Biochemist: The target is mitochondrial thioredoxin-dependent peroxide reductase: MAVLVGKQAPFFAGEKTFSAVLGDGQIVDNYSFQQATAGKYAVVFFYPLDFTFVCPSELIAFDHRLAEFKARNVEVIGVSIDSQFSHAAWRNTPVEKGGIGQVGYTLVADIQHELCKAFDVEADGGVAFRGSFLID

The starting design is a 68-residue minibinder: GIRVIIAKDEKVEELVKEVEKDDDNLRVYLEGDFSPVIIEILAELIKIGKELSKKHGKEYRLVLKRKN

Co-folded model of the target and the binder:
């Protein structure tokens, strides 16, 4: 574990892109943290996997407070190692069936584990620990 | 438990007190002085962190990072 408080957030100052599902449901192949968070604060939260019994409550909690984050100029971004297609399917699954509903923030597909490794949140099983990063 | 590395702002100290000793799974890592808007964002994140750490009984981390 390396707690990197106050240090630079990986990938926020470069041209690296990821696949993602945007808050409007659009799948993109060129999501840029630098472009999406220009002039904004960012909250990046990591969760282990889509379609697990315990993961939906985190994503729903962020969606319930999204207006408060937007009011403070914060871009909210969720990350797991699942594909953008899994993210899209989860958003189209009702909460009562283990889905998250159509959450209003971006879900990034960290298929190559680049974000999990760079943020030092990859667990021994290859999935992310739960946690949030506030990026100013 | 709750871990605060360095906090010099009274409002940050209040946020730490509000996290309390009621959750051994919430870990908060903060350093430096904070603007009022950052303190407000942290307050929202702490609310989420307390909710999730209680519900799952597993470690949840909140970390402040710099963009540049």
């Amino acid at each position: 574990m390396a707690v990197l408080v106050g240090k630079q957030a990986p990938f926020f100052a470069g041209e690296k892109t990821f696949s993602a599902v945007l808050g409007d449901g659009q799948i993109v192949d060129n999501y840029s943290f630098q472009q999406a968070t220009a002039g904004k604060y960012a909250v990046v939260f990591f969760y282990p996997l889509d379609f697990t019994f315990v993961c939906p409550s985190e994503l729903i909690a962020f969606d319930h407070r999204l207006a408060e984050f937007k009011a403070r100029n914060v871009e909210v971004i969720g990350v797991s190692i699942d594909s953008q297609f899994s993210h899209a399917a989860w958003r189209n699954t009702p909460v009562e069936k283990g889905g998250i509903g159509q959450v209003g923030y971006t879900l990034v597909a960290d298929i190559q584990h680049e974000l999990c490794k760079a943020f030092d949140v990859e667990a021994d099983g290859g999935v992310a620990f739960r946690g949030s990063f506030l990026i100013d | 438990g709750i871990r605060v590395i360095i906090a010099k702002d009274e409002k940050v100290e209040e946020l730490v007190k509000e996290v309390e000793k009621d959750d051994d799974n919430l870990r908060v890592y903060l350093e430096g002085d904070f603007s009022p808007v950052i303190i407000e964002i942290l307050a929202e994140l702490i609310k989420i962190g307390k909710e999730l750490s209680k519900k799952h009984g597993k470690e949840y981390r909140l970390v402040l990072k710099r963009k540049n």

Structural biologist: All structures and binding effects here are computed predictions rather than measurements.

Biochemist: Does H56->F in the binder help or hurt?

Structural biologist: Neither, by prediction, so the starting design remains the parent, the design we build on. In the binder's second helix, H56 rests against target V54 and hydrogen-bonds to target S57. Phenylalanine keeps the V54 contact and exchanges the hydrogen bond for packing against target R130, apparently an even trade.

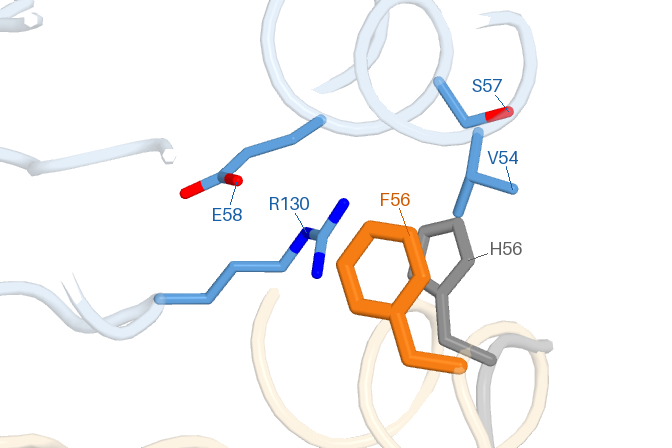
Binder H56->F, with the old side chain gray, the new one orange, and target V54, S57, E58 and R130 blue. Each close-up shows one of several predicted models, with close polar atoms joined by dashes; the text counts only contacts that most of the models share.

Biochemist: Is binding impaired by E44->D, L45->F and I48->K together?

Structural biologist: Yes, predicted binding is severely impaired. In the parent's second helix, E44 forms a salt bridge with target R65, while L45 and I48 cover a hydrophobic patch around target F62 and F69. The candidate has no reliable pose. A shorter acid, a bulky ring or a charge on that patch could each be responsible.

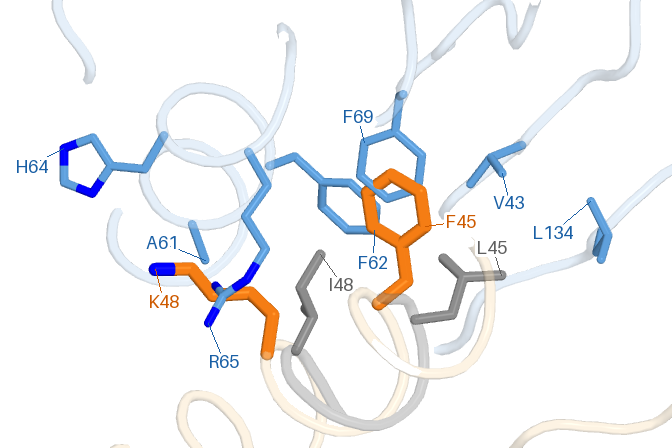
Binder L45->F and I48->K laid onto the parent's pose, with target V43, F62, R65, F69 and L134.

Biochemist: What happens to binding in the E59->Q variant?

Structural biologist: It likely goes down. Binder E59 lies in a loop and only grazes target R130, and the candidate cannot be placed with confidence. Losing a negative charge near arginine might matter, but so faint a contact doesn't explain the result.

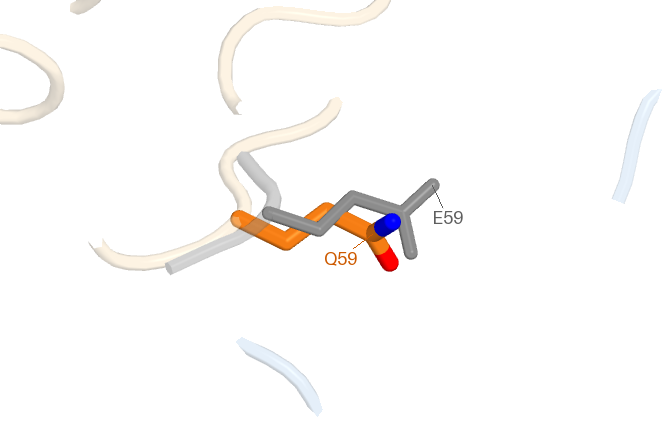
The binder replacement E59->Q in close-up.

Biochemist: What would you expect from L62->H?

Structural biologist: Expect weaker binding, likely. L62 sits against target S132, in the binder's third strand, which pairs with a target strand through backbone hydrogen bonds. No dependable pose emerges with histidine, so I can only infer that a polar ring suits this spot less well than leucine.

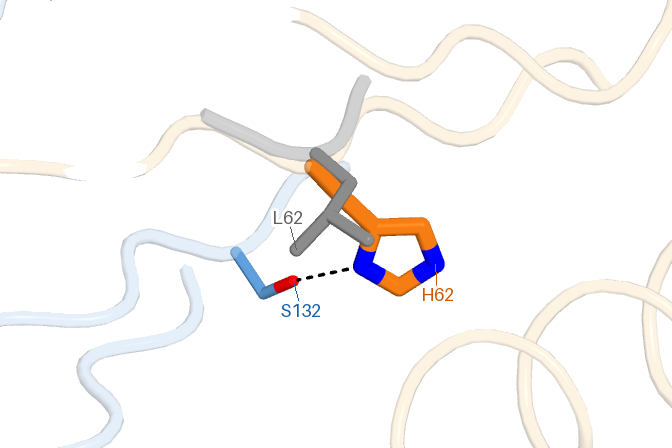
Binder L62->H beside target S132.

Biochemist: How would you characterise the impact of Y29->W, I41->W and E44->A on the bound state?

Structural biologist: The modelled bound state is greatly destabilised. In the parent, Y29 on the second strand touches target V3 and V5, I41 nestles among target Y41, F69, R72, V74 and L134, and E44 pairs with target R65. The candidate's placement is uncertain. The tryptophans may be too large, and alanine cannot form the salt bridge, but these effects can't be separated.

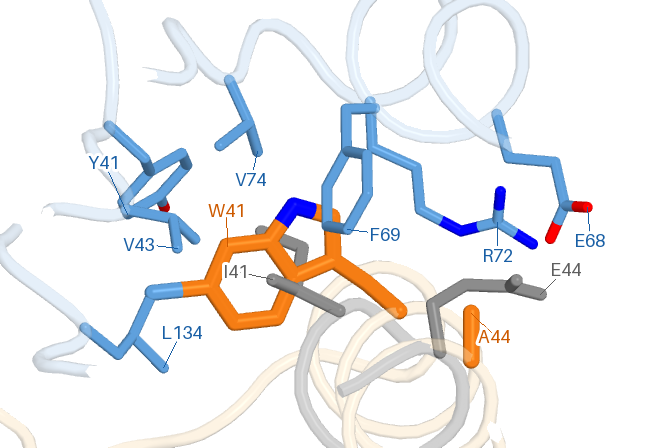
Binder I41->W and E44->A, with target Y41, F69, R72, V74 and L134.

Biochemist: Rate K65->A as a modification to the binder.

Structural biologist: Highly beneficial, most likely, and this candidate becomes the parent. In the third strand, K65 hydrogen-bonds to the backbone of target L4 and lies against target A9, F119 and F133. Alanine gives these up but keeps the backbone bonds to target L134 and D136. Meanwhile, target D136 gains packing from binder I38 and a backbone bond from binder K67. My inference is that a small nonpolar side chain lets the strand settle better than a long charged one does.

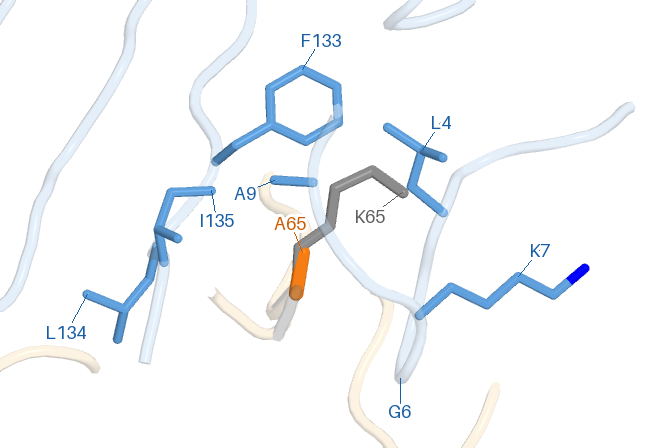
Binder K65->A among target L4, A9, F133 and L134.

Biochemist: Does K55->E help or hurt this parent?

Structural biologist: Neither, in the prediction, so it isn't kept. Binder K55, in the second helix, leans on target S57, and glutamate hydrogen-bonds to that serine instead. A neutral hydroxyl can plausibly accommodate a neighbour of either charge.

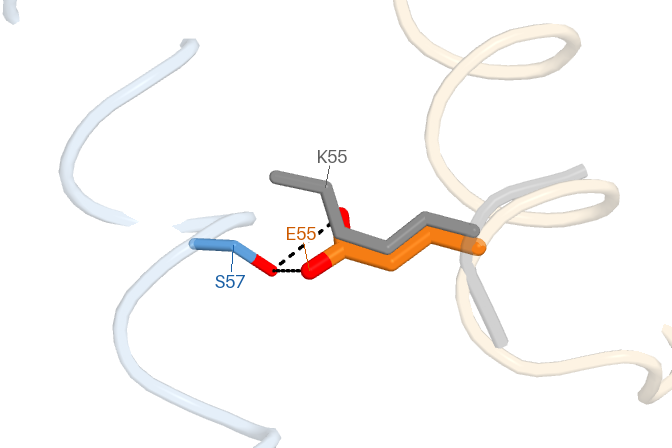
Binder K55->E next to target S57.

Biochemist: Is binding impaired by L42->V, L52->P and L64->I?

Structural biologist: Yes, it's predicted to be badly impaired. The parent's L42 and L64 both touch target L134, and its L52 meets target S57 and E58. The candidate finds no convincing pose. Proline could disrupt the second helix, since it lacks a backbone amide hydrogen, though the other replacements may contribute.

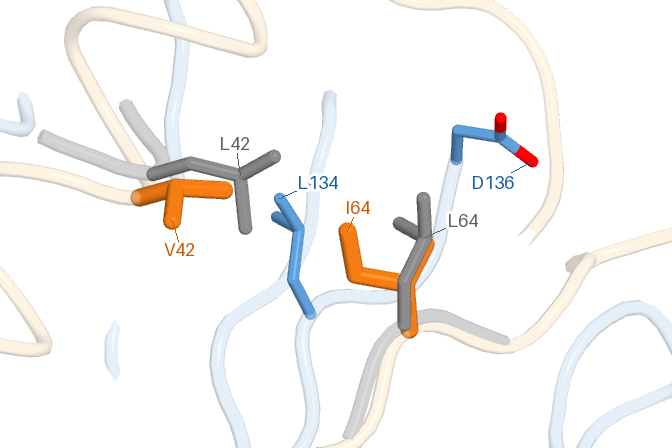
Binder L64->I and L42->V, with target L134 and D136.

Biochemist: What happens to binding with K17->R?

Structural biologist: It likely stays put, and the parent stands. Neither side chain makes lasting contact with the target from this position in the first helix. Binder V63 picks up a contact with target A2, to no evident benefit.

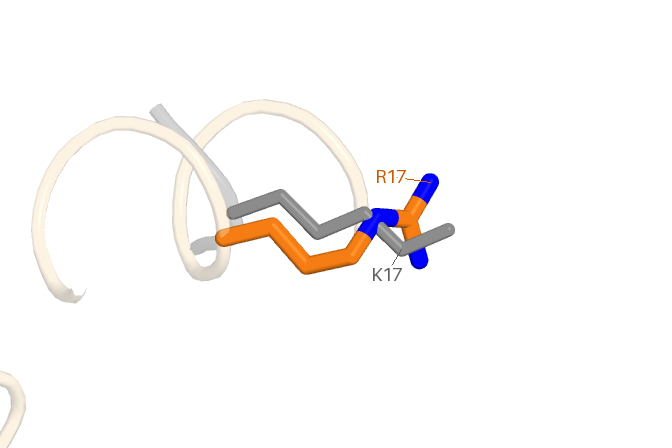
The binder replacement K17->R in close-up.

Biochemist: What would you expect if L42->Y were applied to the binder?

Structural biologist: Expect much weaker binding, likely. Tyrosine still reaches target L134 from the second helix, as leucine does. Binder R66 gains a salt bridge with target D136, but binder K67 loses its backbone bond to that residue. The larger, more polar ring may fit poorly and disturb the end of the strand pairing.

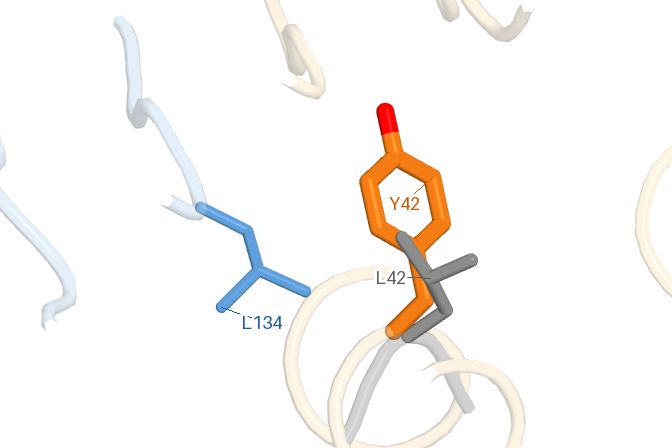
Binder L42->Y beside target L134.

Biochemist: How do I48->L, G49->L and K58->I affect the bound state?

Structural biologist: The computed bound state is stabilised, making this the new parent. Binder L48 keeps isoleucine's contacts with target F62, R65 and F69 and adds A61. Binder G49 and K58 have no stable target contacts, whereas L49 brushes target F62 and S132, and I58 packs from its loop against target R130. A few contacts shift elsewhere, including the loss of binder L45's with target F62. Broader nonpolar coverage may help, as may replacing a flexible glycine in a helix, but no single replacement can take the credit.

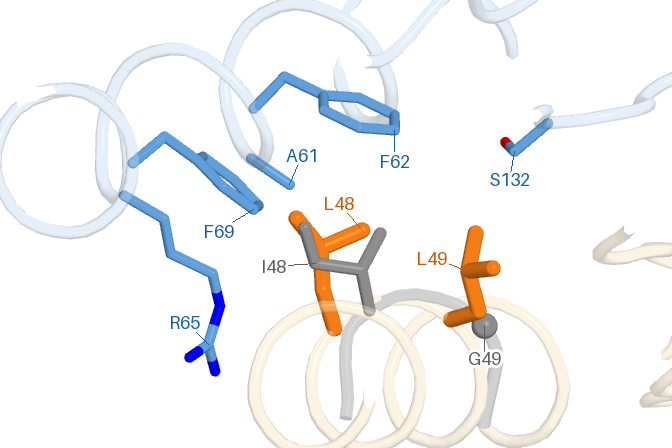
Binder I48->L and G49->L, with target A61, F62, R65, F69 and S132.

Biochemist: Rate H56->F on this parent.

Structural biologist: Neutral, most likely, so histidine stays. Phenylalanine lies against target V54 and S57 without histidine's hydrogen bond to the serine, and binder I58 now reaches V54 too. Again, extra packing seems to offset a lost polar contact.

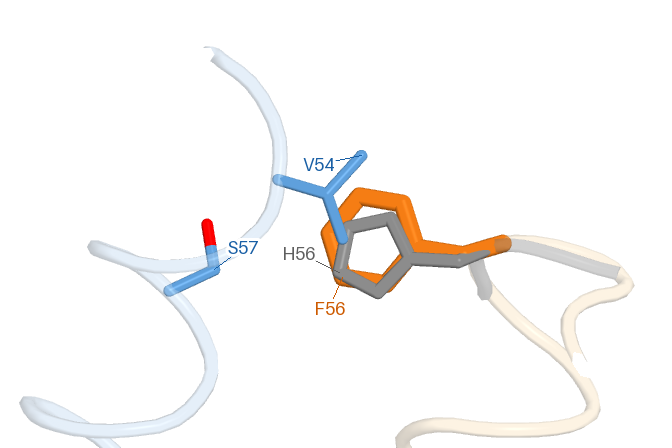
Binder H56->F with target V54 and S57.

Biochemist: Do I58->M, Y60->L and A65->S help or hurt?

Structural biologist: They hurt predicted binding a great deal. Binder M58 keeps the contact with target R130 and adds V54. In the third strand, L60 still touches R130 but loses tyrosine's hydrogen bond and packing with target E58. Binder S65 retains the strand pairing and bonds to the backbone of target L4, as the original lysine does. Losing the tyrosine and returning a polar group to position 65 are both plausible causes.

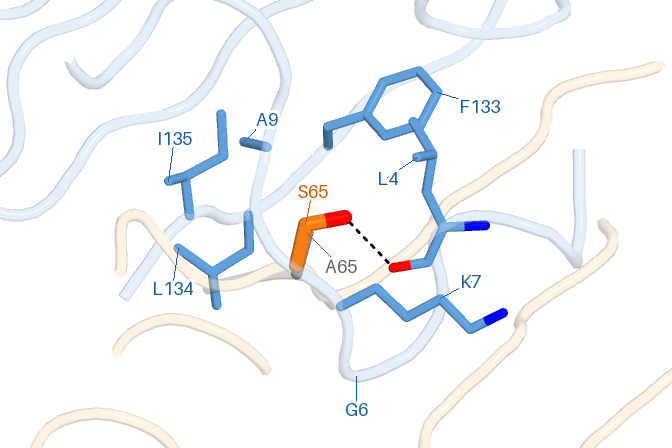
Binder A65->S among target L4, A9, F133 and L134.

Biochemist: Is binding impaired by I38->V, K50->M and L64->A?

Structural biologist: No, it's predicted to be preserved, and the parent is unchanged. In the second helix, V38 keeps isoleucine's contacts with target Y41 and D136 but not L134, while position 50 has no persistent partner either way. Binder A64 also lets go of target L134, as does binder L45. Some packing around that target leucine therefore looks dispensable.

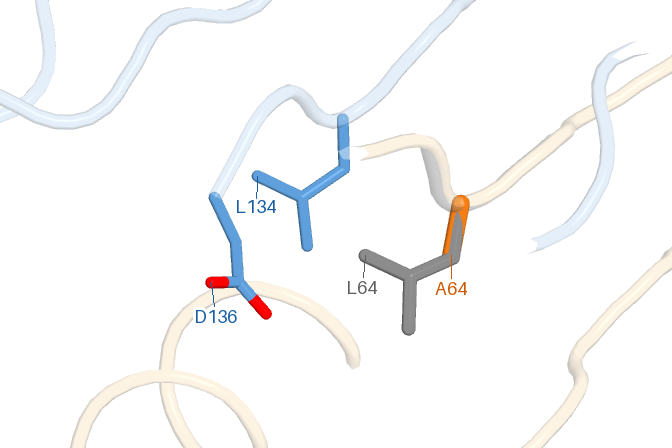
Binder L64->A with target L134 and D136.

Biochemist: What happens to binding with L64->A alone?

Structural biologist: It likely holds steady, and the replacement isn't carried forward. Binder positions 64 and 38 both lose touch with target L134, but alanine keeps leucine's backbone bond to target G6. That suggests the main chain matters more here than the side chain.

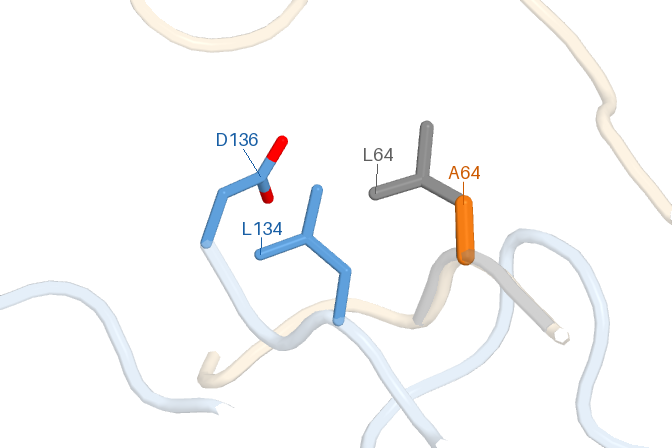
The single binder replacement L64->A, with target L134 and D136.

Biochemist: What would you expect from L64->V?

Structural biologist: Expect roughly unchanged binding, so leucine stays. Valine preserves both the backbone bond to target G6 and the contact with target L134, although binder I38 and L45 no longer reach the latter. This fits a position that tolerates nonpolar side chains of several sizes.

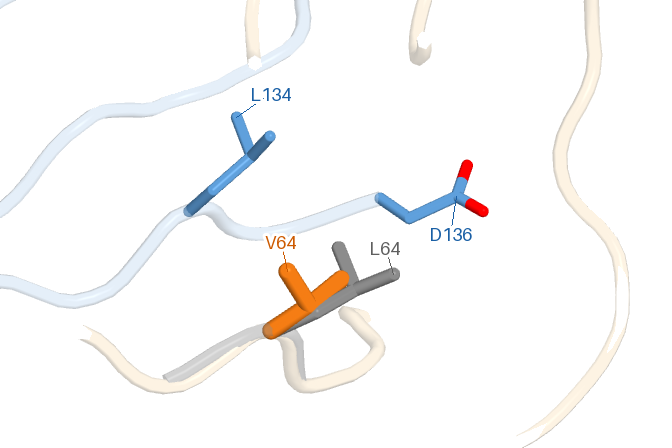
Binder L64->V with target L134 and D136.

Biochemist: How would you characterise the impact of L62->T on the bound state?

Structural biologist: The modelled bound state is destabilised. Threonine keeps leucine's contact with target S132 and adds hydrogen bonds to it. However, binder L45 loses target V43 and L134 while regaining F62. Since histidine also fares worse here, leucine may support the neighbouring hydrophobic packing in a way that new hydrogen bonds don't replace.

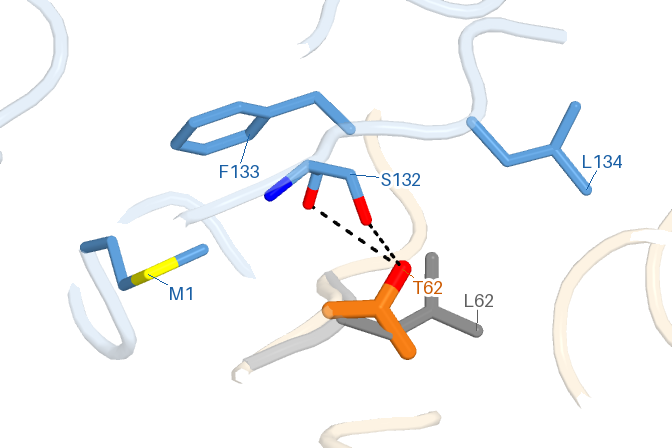
Binder L62->T with target M1, S132, F133 and L134.

Biochemist: Which design is best overall?

Structural biologist: The current parent, carrying K65->A, I48->L, G49->L and K58->I. It is predicted to bind far better than the start, with a confidently modelled interface. Its sequence is: GIRVIIAKDEKVEELVKEVEKDDDNLRVYLEGDFSPVIIEILAELIKLLKELSKKHGIEYRLVLARKN

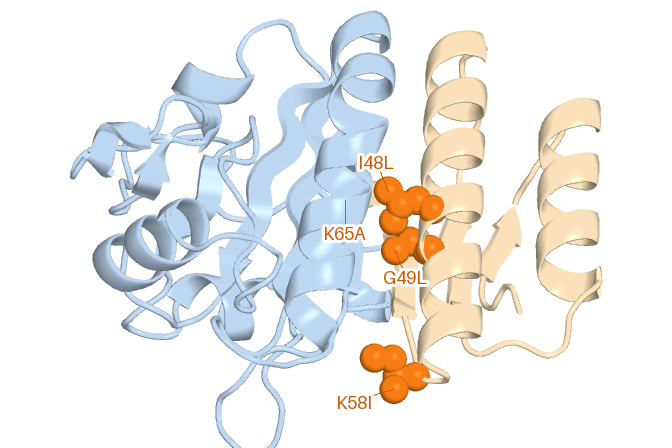
The whole final complex, with the target pale blue, the binder pale orange and the side chains that differ from the start as orange spheres.

Biochemist: What does this target want from a binder?

Structural biologist: The predictions favor a strand and a helix working together. Binder R61, V63, A65 and K67 make backbone bonds along target R130 to D136, while binder L64 and R66 bond to the target's N-terminal loop. Along this strand, the predictions prefer small, nonpolar alanine to lysine at 65, and leucine to histidine or threonine at 62. Binder Y60, which hydrogen-bonds to target E58, looks worth keeping, though it is never replaced alone.

On the helix, they favor aliphatic side chains at binder 41, 42, 45 and 48, facing the patch formed by target Y41, V43, F62, F69 and L134. At its rim, binder E40 pairs with target R72, and binder E44 and E51 with target R65. Leucines at binder 48 and 49 and isoleucine at 58 are favored as a set, while binder 17, 55, 56 and 64 allow some variation.

The predictions argue against tyrosine at binder 42 and glutamine at 59. Less certainly, because those replacements come in groups, they also discourage large rings at 41 or 45, a charge at 48 and proline within the helix.